Client: The target is the divalent-cation tolerance protein CutA from Blastopirellula.

Target sequence: MEAIIIYTTAASMEEAEHIADALVSGRLAACVQIMPGVRSVYNWRGKISQSEEVLCVIKTEAKRFKEIAQTVEQIHSYDVPELVAVPIVHGSINYLSWLNDQVGTES

Starting nanobody: QVQLQESGGGLVQPGSSLRLSCAASGFTFDKHSMAWVRQAPGKGPEWVSSINRGGYWTWYATSVKGRFSISRDNPSKTLYLQMNSLRPEDSAVYYCAREARFHRHSAIEYRGQGTQVTVSS

The predicted pose of the binder on its target:
């Protein structure tokens, strides 16, 4: 098992909730934490711009990344959503066991 | 080269329905948000509706909400606008447009040649 955290940002709480529901109900993610009030700063068409966004923190396994990215891209209101992953280098044994049980396959 | 070809406009009576179509080519259709923009004579362009790349989110101008429905068929690279309960104030040239959506910003990148919709008794 290779546990990872995936970060994606949504335009609204409603969008974040739809993403979270799709991933958890589809057994692609064990948990999605939703954090409103994120201020993002970036370049948009040559201008330093900012917006308030909602951060999704997705707990899952590396084998699910491609399916998660496809699902998020279909739902996400942005053309190029943030979809980046970091490895979970340590976790408690019971939590990681629970995580693995949640992201099952048909077999 | 981006190409957007609208069709389905016409002259109709108030209360009628029309379905506009837009055939897209020259870009990866399913990676872009799309929009309808209209322009009546003597007025500036007015945004009508948008749809995200996957079709999960739709947005409407207040003036058309509840009467118009945007949709897309990604396999056929086609965008649609179903217009119900048409009113004389809906008369305009309707443009299919490719939209960029990034971090809650949006902008029209390209638009087609347009199709005329005229609603008069």
């Amino acid at each position: 098992m290779e546990a990872i955290i995936i970060y994606t940002t949504a335009a609204s709480m409603e969008e974040a909730e739809h993403i979270a529901d799709a991933l958890v109900s589809g057994r692609l993610a064990a948990c999605v934490q939703i954090m409103p009030g994120v201020r993002s700063v970036y370049n948009w068409r040559g201008k330093i711009s900012q917006s308030e966004e909602v951060l999704c923190v997705i707990k899952t396994e590396a084998k699910r990344f491609k399916e998660i990215a496809q699902t998020v891209e279909q739902i996400h209101s942005y053309d190029v959503p943030e979809l980046v992953a970091v490895p979970i280098v340590h976790g408690s044994i019971n939590y990681l066991s629970w995580l693995n049980d949640q992201v099952g396959t048909e077999s | 080269q981006v190409q957007l070809q609208e069709s389905g406009g016409g002259l109709v009576q108030p209360g009628s329905s029309l379905r506009l179509s837009c055939a897209a080519s020259g870009f990866t259709f399913d990676k872009h948000s799309m929009a309808w923009v209209r322009q009546a004579p003597g007025k500036g362009p007015e945004w009508v509706s948008s749809i995200n790349r996957g079709g999960y989110w739709t947005w409407y101008a207040t003036s058309v909400k509840g009467r118009f429905s945007i949709s897309r068929d990604n396999p056929s690279k086609t965008l649609y606008l179903q217009m119900n309960s048409l009113r004389p104030e809906d008369s305009a040239v309707y443009y299919c447009a490719r939209e960029a959506r990034f971090h809650r910003h949006s902008a029209i990148e390209y638009r087609g040649q347009g199709t005329q919709v005229t609603v008069s008794s």

Consultant: Every structure and change in binding described here is predicted, not measured.

Client: The first candidate is F102W, numbering sequentially along each chain. In the binder's CDR3, F102 rests against target Y42 and W44. What happens?

Consultant: The modelled interface deteriorates. Tryptophan keeps W44 but trades Y42 for target V80, and binder H103 loses its backbone hydrogen bonds to target Y42 and S51. The larger ring may displace the loop.

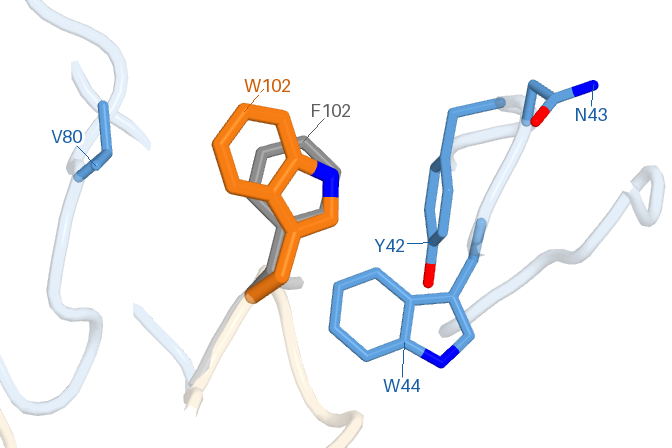
F102W is shown with the old side chain gray, the new one orange, and target Y42, W44 and V80 blue. These views use one predicted model apiece and draw its polar contacts as dashes; a bond that most other predictions lack is treated as absent in the text.

Client: What about E99I with H103R in CDR3? E99 grazes target D79, while H103 hydrogen-bonds to target Y42, S51 and E53.

Consultant: The pair is predicted to boost binding and becomes the baseline. I99 still only grazes D79, whereas R103 lies against target Y42, S51, E53 and Y78 and forms a salt bridge with E53. That charge pairing may help, though this candidate cannot separate the substitutions.

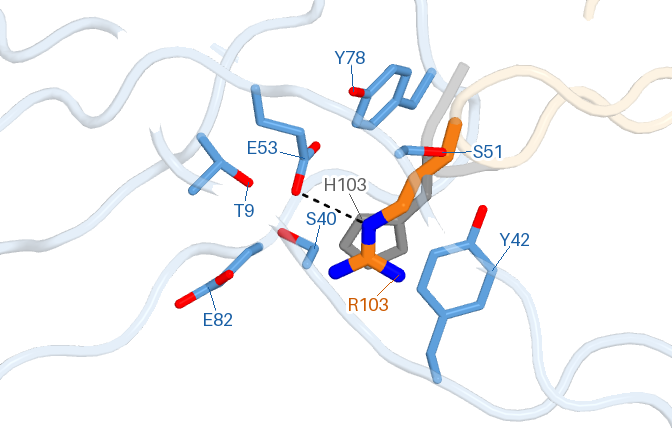
H103R is shown among target Y42, S51, E53 and Y78.

Client: Next come R53P and Y56F in CDR2. Binder R53 engages target E73 and the D79 backbone; Y56 hydrogen-bonds to target H18 and touches I75.

Consultant: This candidate underperforms in silico. P53 touches D79 and F56 keeps I75, but their polar links disappear, although binder K31 picks up E73. Losing either the arginine or the hydroxyl could be responsible.

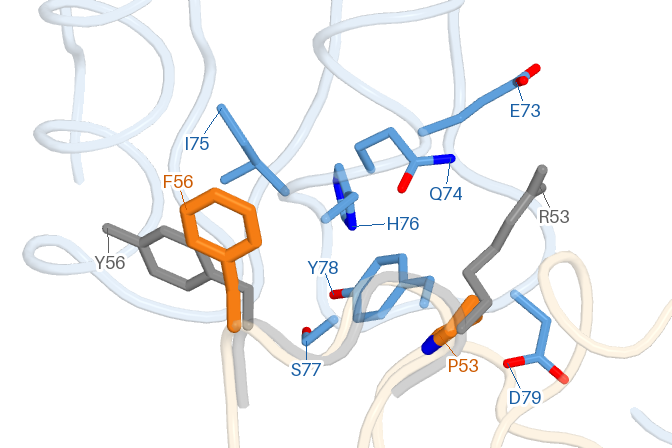
R53P and Y56F appear beside target E73 through D79.

Client: And N52D? This CDR2 asparagine touches target S77 and hydrogen-bonds to the backbone of I75 and H76.

Consultant: The modelled interaction gets weaker. Aspartate keeps the S77 contact but loses those bonds, probably because it cannot donate hydrogen bonds to backbone carbonyls as an amide can.

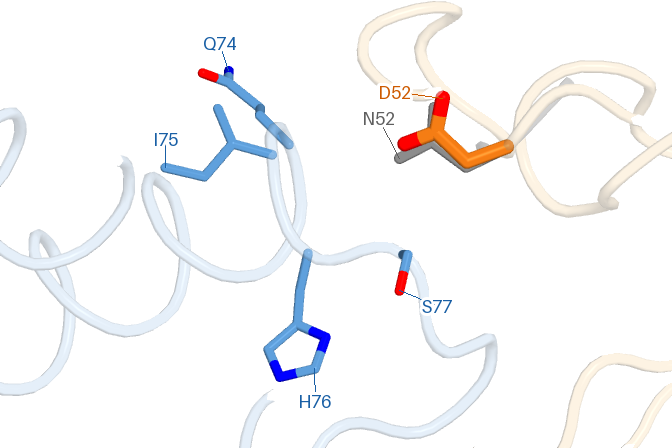
N52D is drawn with target I75, H76 and S77.

Client: What if R103H restores the CDR3 histidine, replacing the arginine that pairs with target E53?

Consultant: The reversal is predicted to be harmful. Histidine touches target Y42 and hydrogen-bonds to E53, but gives up the salt bridge and the packing against S51 and Y78. With binder I99 unchanged, this isolates an advantage for arginine, plausibly its charge and reach.

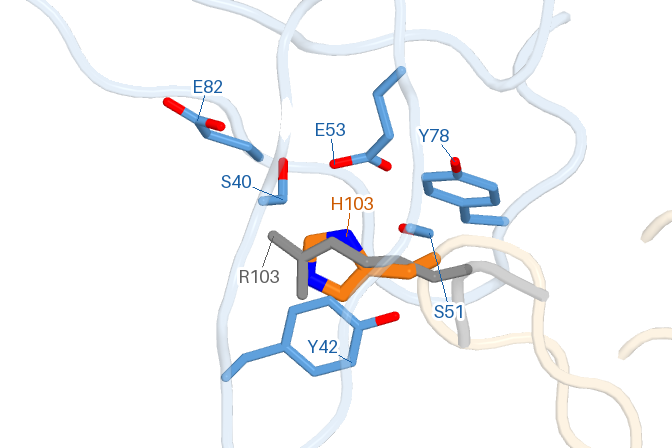
R103H is shown near target Y42, S51, E53 and Y78.

Client: How about W59P with R103N? In CDR2, W59 leans on target S77, while R103 sits against target Y42, S51, E53 and Y78.

Consultant: Together they are predicted to diminish binding. P59 makes no lasting contact, and N103 hydrogen-bonds to arginine's former neighbours without a salt bridge. Those bonds apparently cannot offset the combined losses.

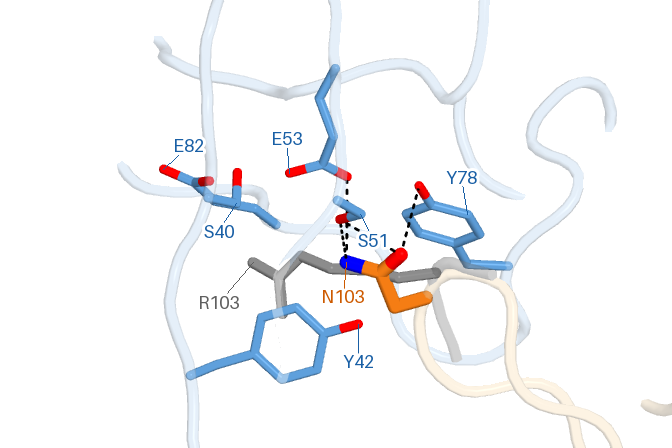
R103N appears among target Y42, S51, E53 and Y78.

Client: What does A100F do? This CDR3 alanine only brushes target D79.

Consultant: The modelled interface improves, and F100 joins the baseline. Its ring settles against target W44, D79 and V80, probably covering a partly hydrophobic patch that alanine is too small to reach.

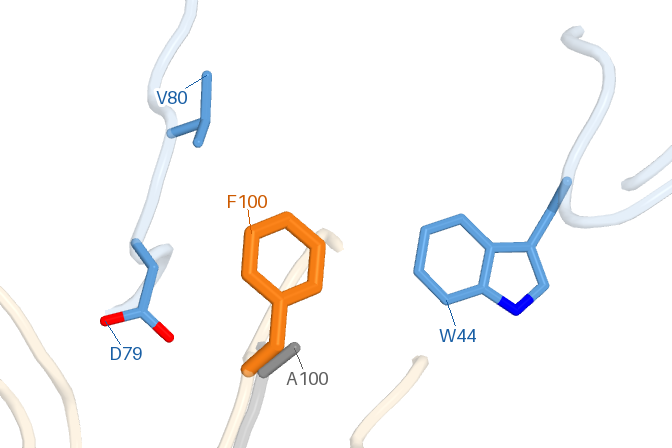
A100F is drawn beside target W44, D79 and V80.

Client: And G54Y in CDR2, where glycine has just a glancing contact with target Q74?

Consultant: It outperforms the baseline in silico and is carried forward. Tyrosine lies against target E73 and Q74 and hydrogen-bonds to E73. Binder K31 also gains a salt bridge to E73, and binder R53 adds bonds to the target backbone. The ring seems to extend the interface along this helix.

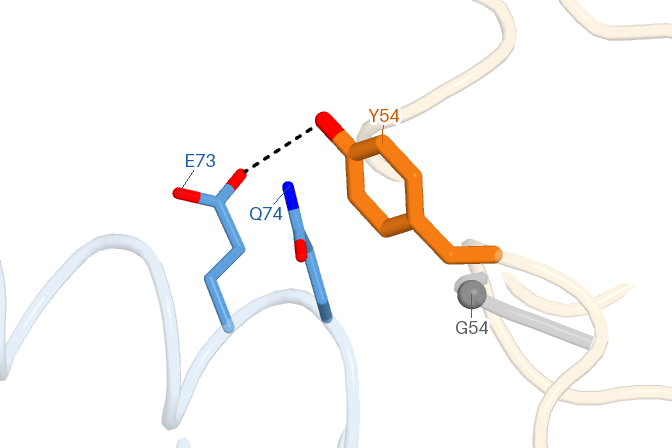
G54Y is shown with target E73 and Q74.

Client: Consider Y56T with F102I. In CDR2, Y56 contacts target H18 and I75; in CDR3, F102 contacts target Y42 and W44.

Consultant: The modelled interaction gets much weaker. T56 keeps I75 and bonds to the target Q74 backbone but loses H18, while I102 retains only W44. Smaller, branched side chains probably cannot span what the rings cover, though each one's share is unclear.

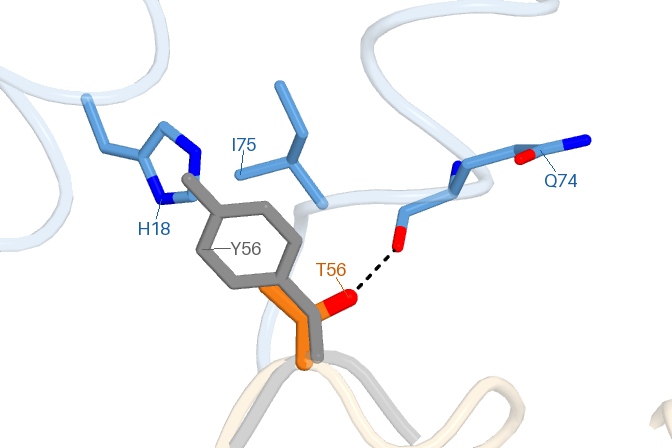
Y56T appears near target H18, Q74 and I75.

Client: What about W57N with H105V? In CDR2, W57 covers target E14, E15, H18 and S77 and bonds to the I75 backbone. In CDR3, H105 touches target W44 and hydrogen-bonds to Y42.

Consultant: This pair is predicted to diminish binding sharply. N57 keeps only the backbone bond, and V105 only W44. The loss of broad ring surfaces is a likely cause, but neither substitution is isolated.

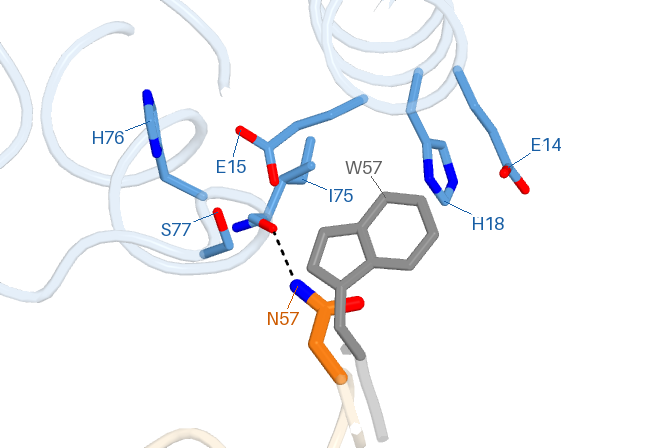
W57N is drawn with target E14, E15, H18, I75 and S77.

Client: How does Y54H fare, replacing the CDR2 tyrosine against target E73 and Q74?

Consultant: It is predicted to be harmless, with no clear gain, so the baseline keeps Y54. Histidine preserves the packing and the hydrogen bond to E73, suggesting that either polar ring serves.

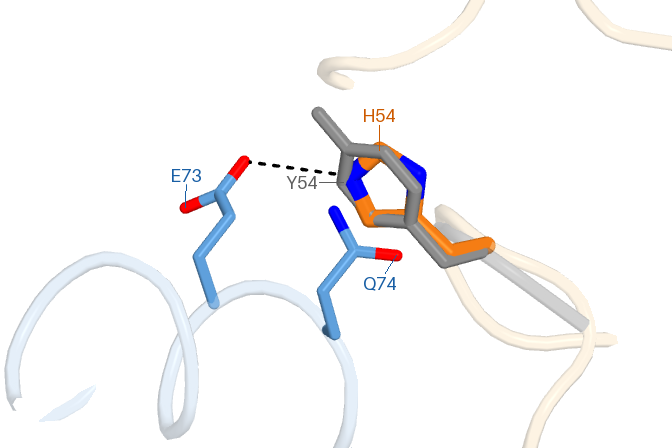
Y54H is shown beside target E73 and Q74.

Client: And R53N? This CDR2 arginine now hydrogen-bonds to the target backbone at E73, Y78 and D79.

Consultant: The candidate underperforms in silico. Asparagine retains only the E73 bond, and binder N52 loses its bond to target I75. The shorter side chain probably cannot bridge these stretches of backbone.

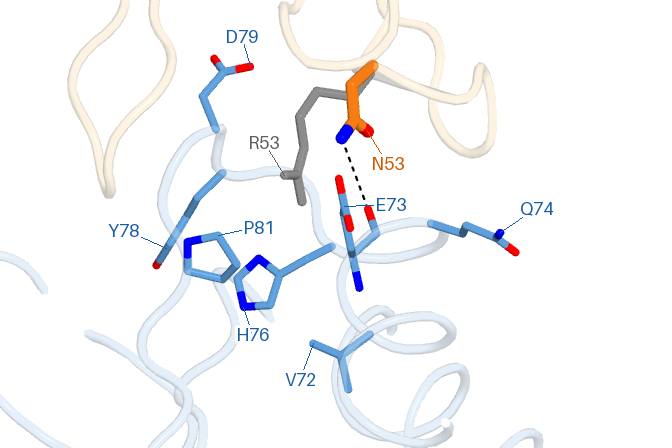
R53N appears with target E73, Y78 and D79.

Client: Take R103W with H105T in CDR3. R103 pairs with target E53 and touches S40, Y42, S51 and Y78; H105 meets target Y42 and W44.

Consultant: The modelled interface deteriorates severely. No reliable binding pose emerges, so there are no new contacts to explain the result.

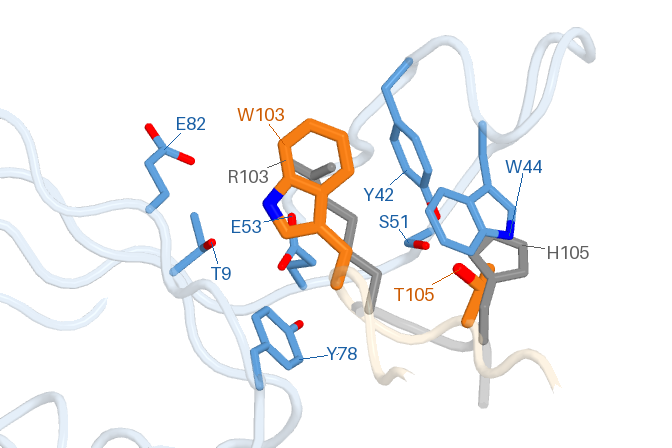
R103W and H105T are drawn with target Y42, W44, E53 and Y78.

Client: What about F100D, at the CDR3 ring that lies on target W44, D79 and V80?

Consultant: It is predicted to be very harmful. The binder's placement becomes uncertain, so any reason is tentative, but aspartate would remove hydrophobic surface and bring a negative charge near D79.

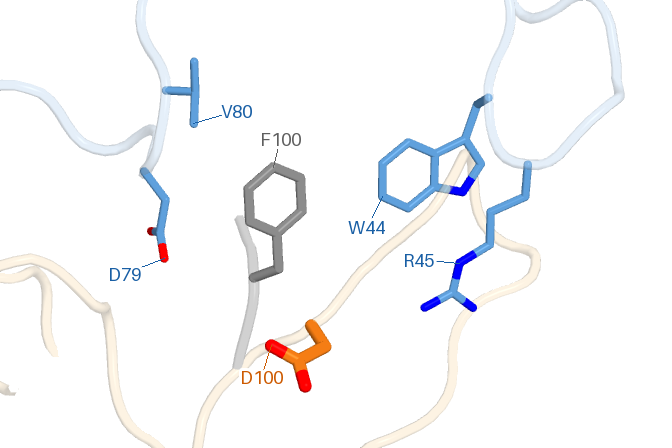
F100D is overlaid on the baseline's pose beside target W44, R45, D79 and V80.

Client: And F102V alone, where the CDR3 phenylalanine meets target Y42 and W44?

Consultant: The modelled interaction weakens. Valine touches only W44. Tryptophan, isoleucine and valine all lose Y42 here, which suggests that phenylalanine's particular shape matters beyond hydrophobicity.

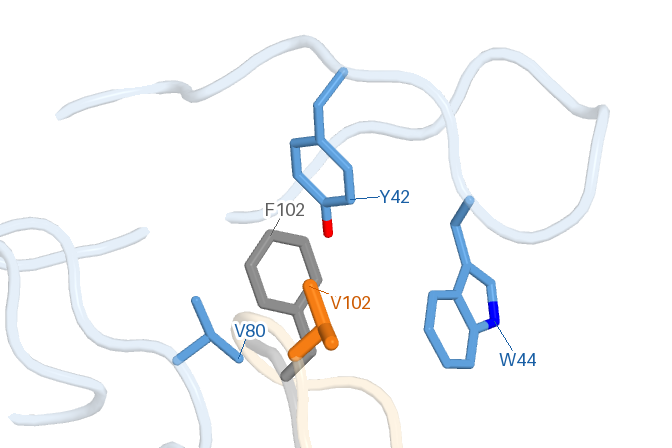
F102V is shown near target Y42, W44 and V80.

Client: In CDR1, S33 hydrogen-bonds to target D79 through both backbone and side chain. What does S33E do?

Consultant: It underperforms badly in silico. Glutamate loses those bonds and merely skims target S77, while binder N52 and R53 also lose bonds to the target backbone. A longer, negative side chain probably fits poorly and repels D79.

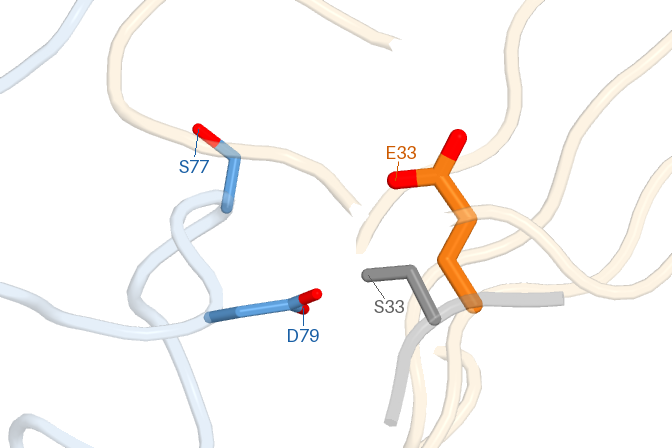
S33E appears beside target S77 and D79.

Client: How about R103H with H105E? In CDR3, R103 has its salt bridge to target E53, and H105 contacts target Y42 and W44.

Consultant: The combination is predicted to diminish binding. E105 preserves histidine's contacts, but H103 trades the salt bridge for a hydrogen bond and packs less widely, and binder F102 loses target Y42. Since R103H alone is also unfavorable, the effect of H105E remains unclear.

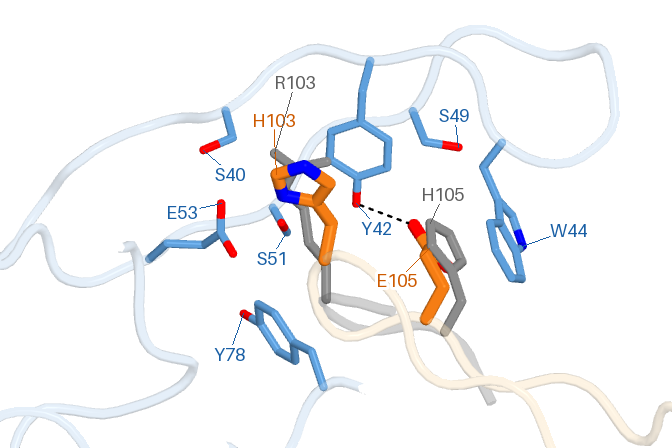
R103H and H105E are drawn with target Y42, W44, E53 and Y78.

Client: Which design comes out best overall?

Consultant: The one carrying G54Y, E99I, A100F and H103R. It far outperforms the starting nanobody in silico, and its interface is predicted with confidence.

Final sequence: QVQLQESGGGLVQPGSSLRLSCAASGFTFDKHSMAWVRQAPGKGPEWVSSINRYGYWTWYATSVKGRFSISRDNPSKTLYLQMNSLRPEDSAVYYCARIFRFRRHSAIEYRGQGTQVTVSS

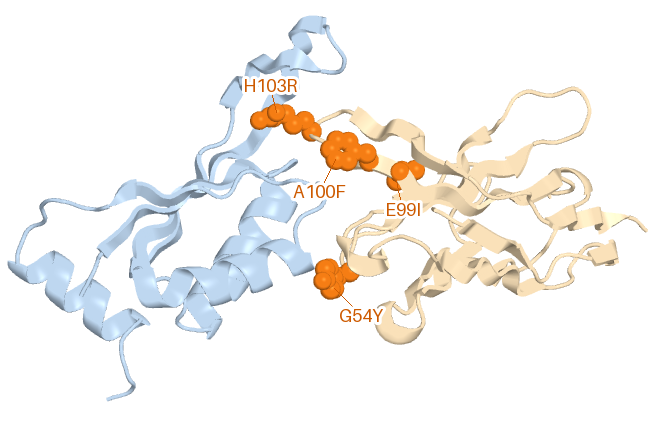
The whole complex is shown with the target pale blue, the binder pale orange and the substituted side chains as orange spheres.

Client: So what does this target want from a binder?

Consultant: In CDR3, the predictions favor phenylalanine at 100 against target W44 and V80, phenylalanine at 102 against target Y42 and W44, and arginine at 103 to pair with target E53. Binder I99 has no demonstrated benefit of its own.

In CDR1 and CDR2, they favor well-placed hydrogen-bond donors: a small serine at 33 for target D79, and asparagine at 52 and a long arginine at 53 for the target backbone. Position 54 suits a polar ring, either tyrosine or histidine. Binder Y56, W57, W59 and H105 look worth keeping, though that evidence comes only from paired substitutions.

The predictions argue against acidic side chains at binder positions 33, 52 and 100, shortening the arginines at 53 and 103, and making position 102 either bulkier or smaller.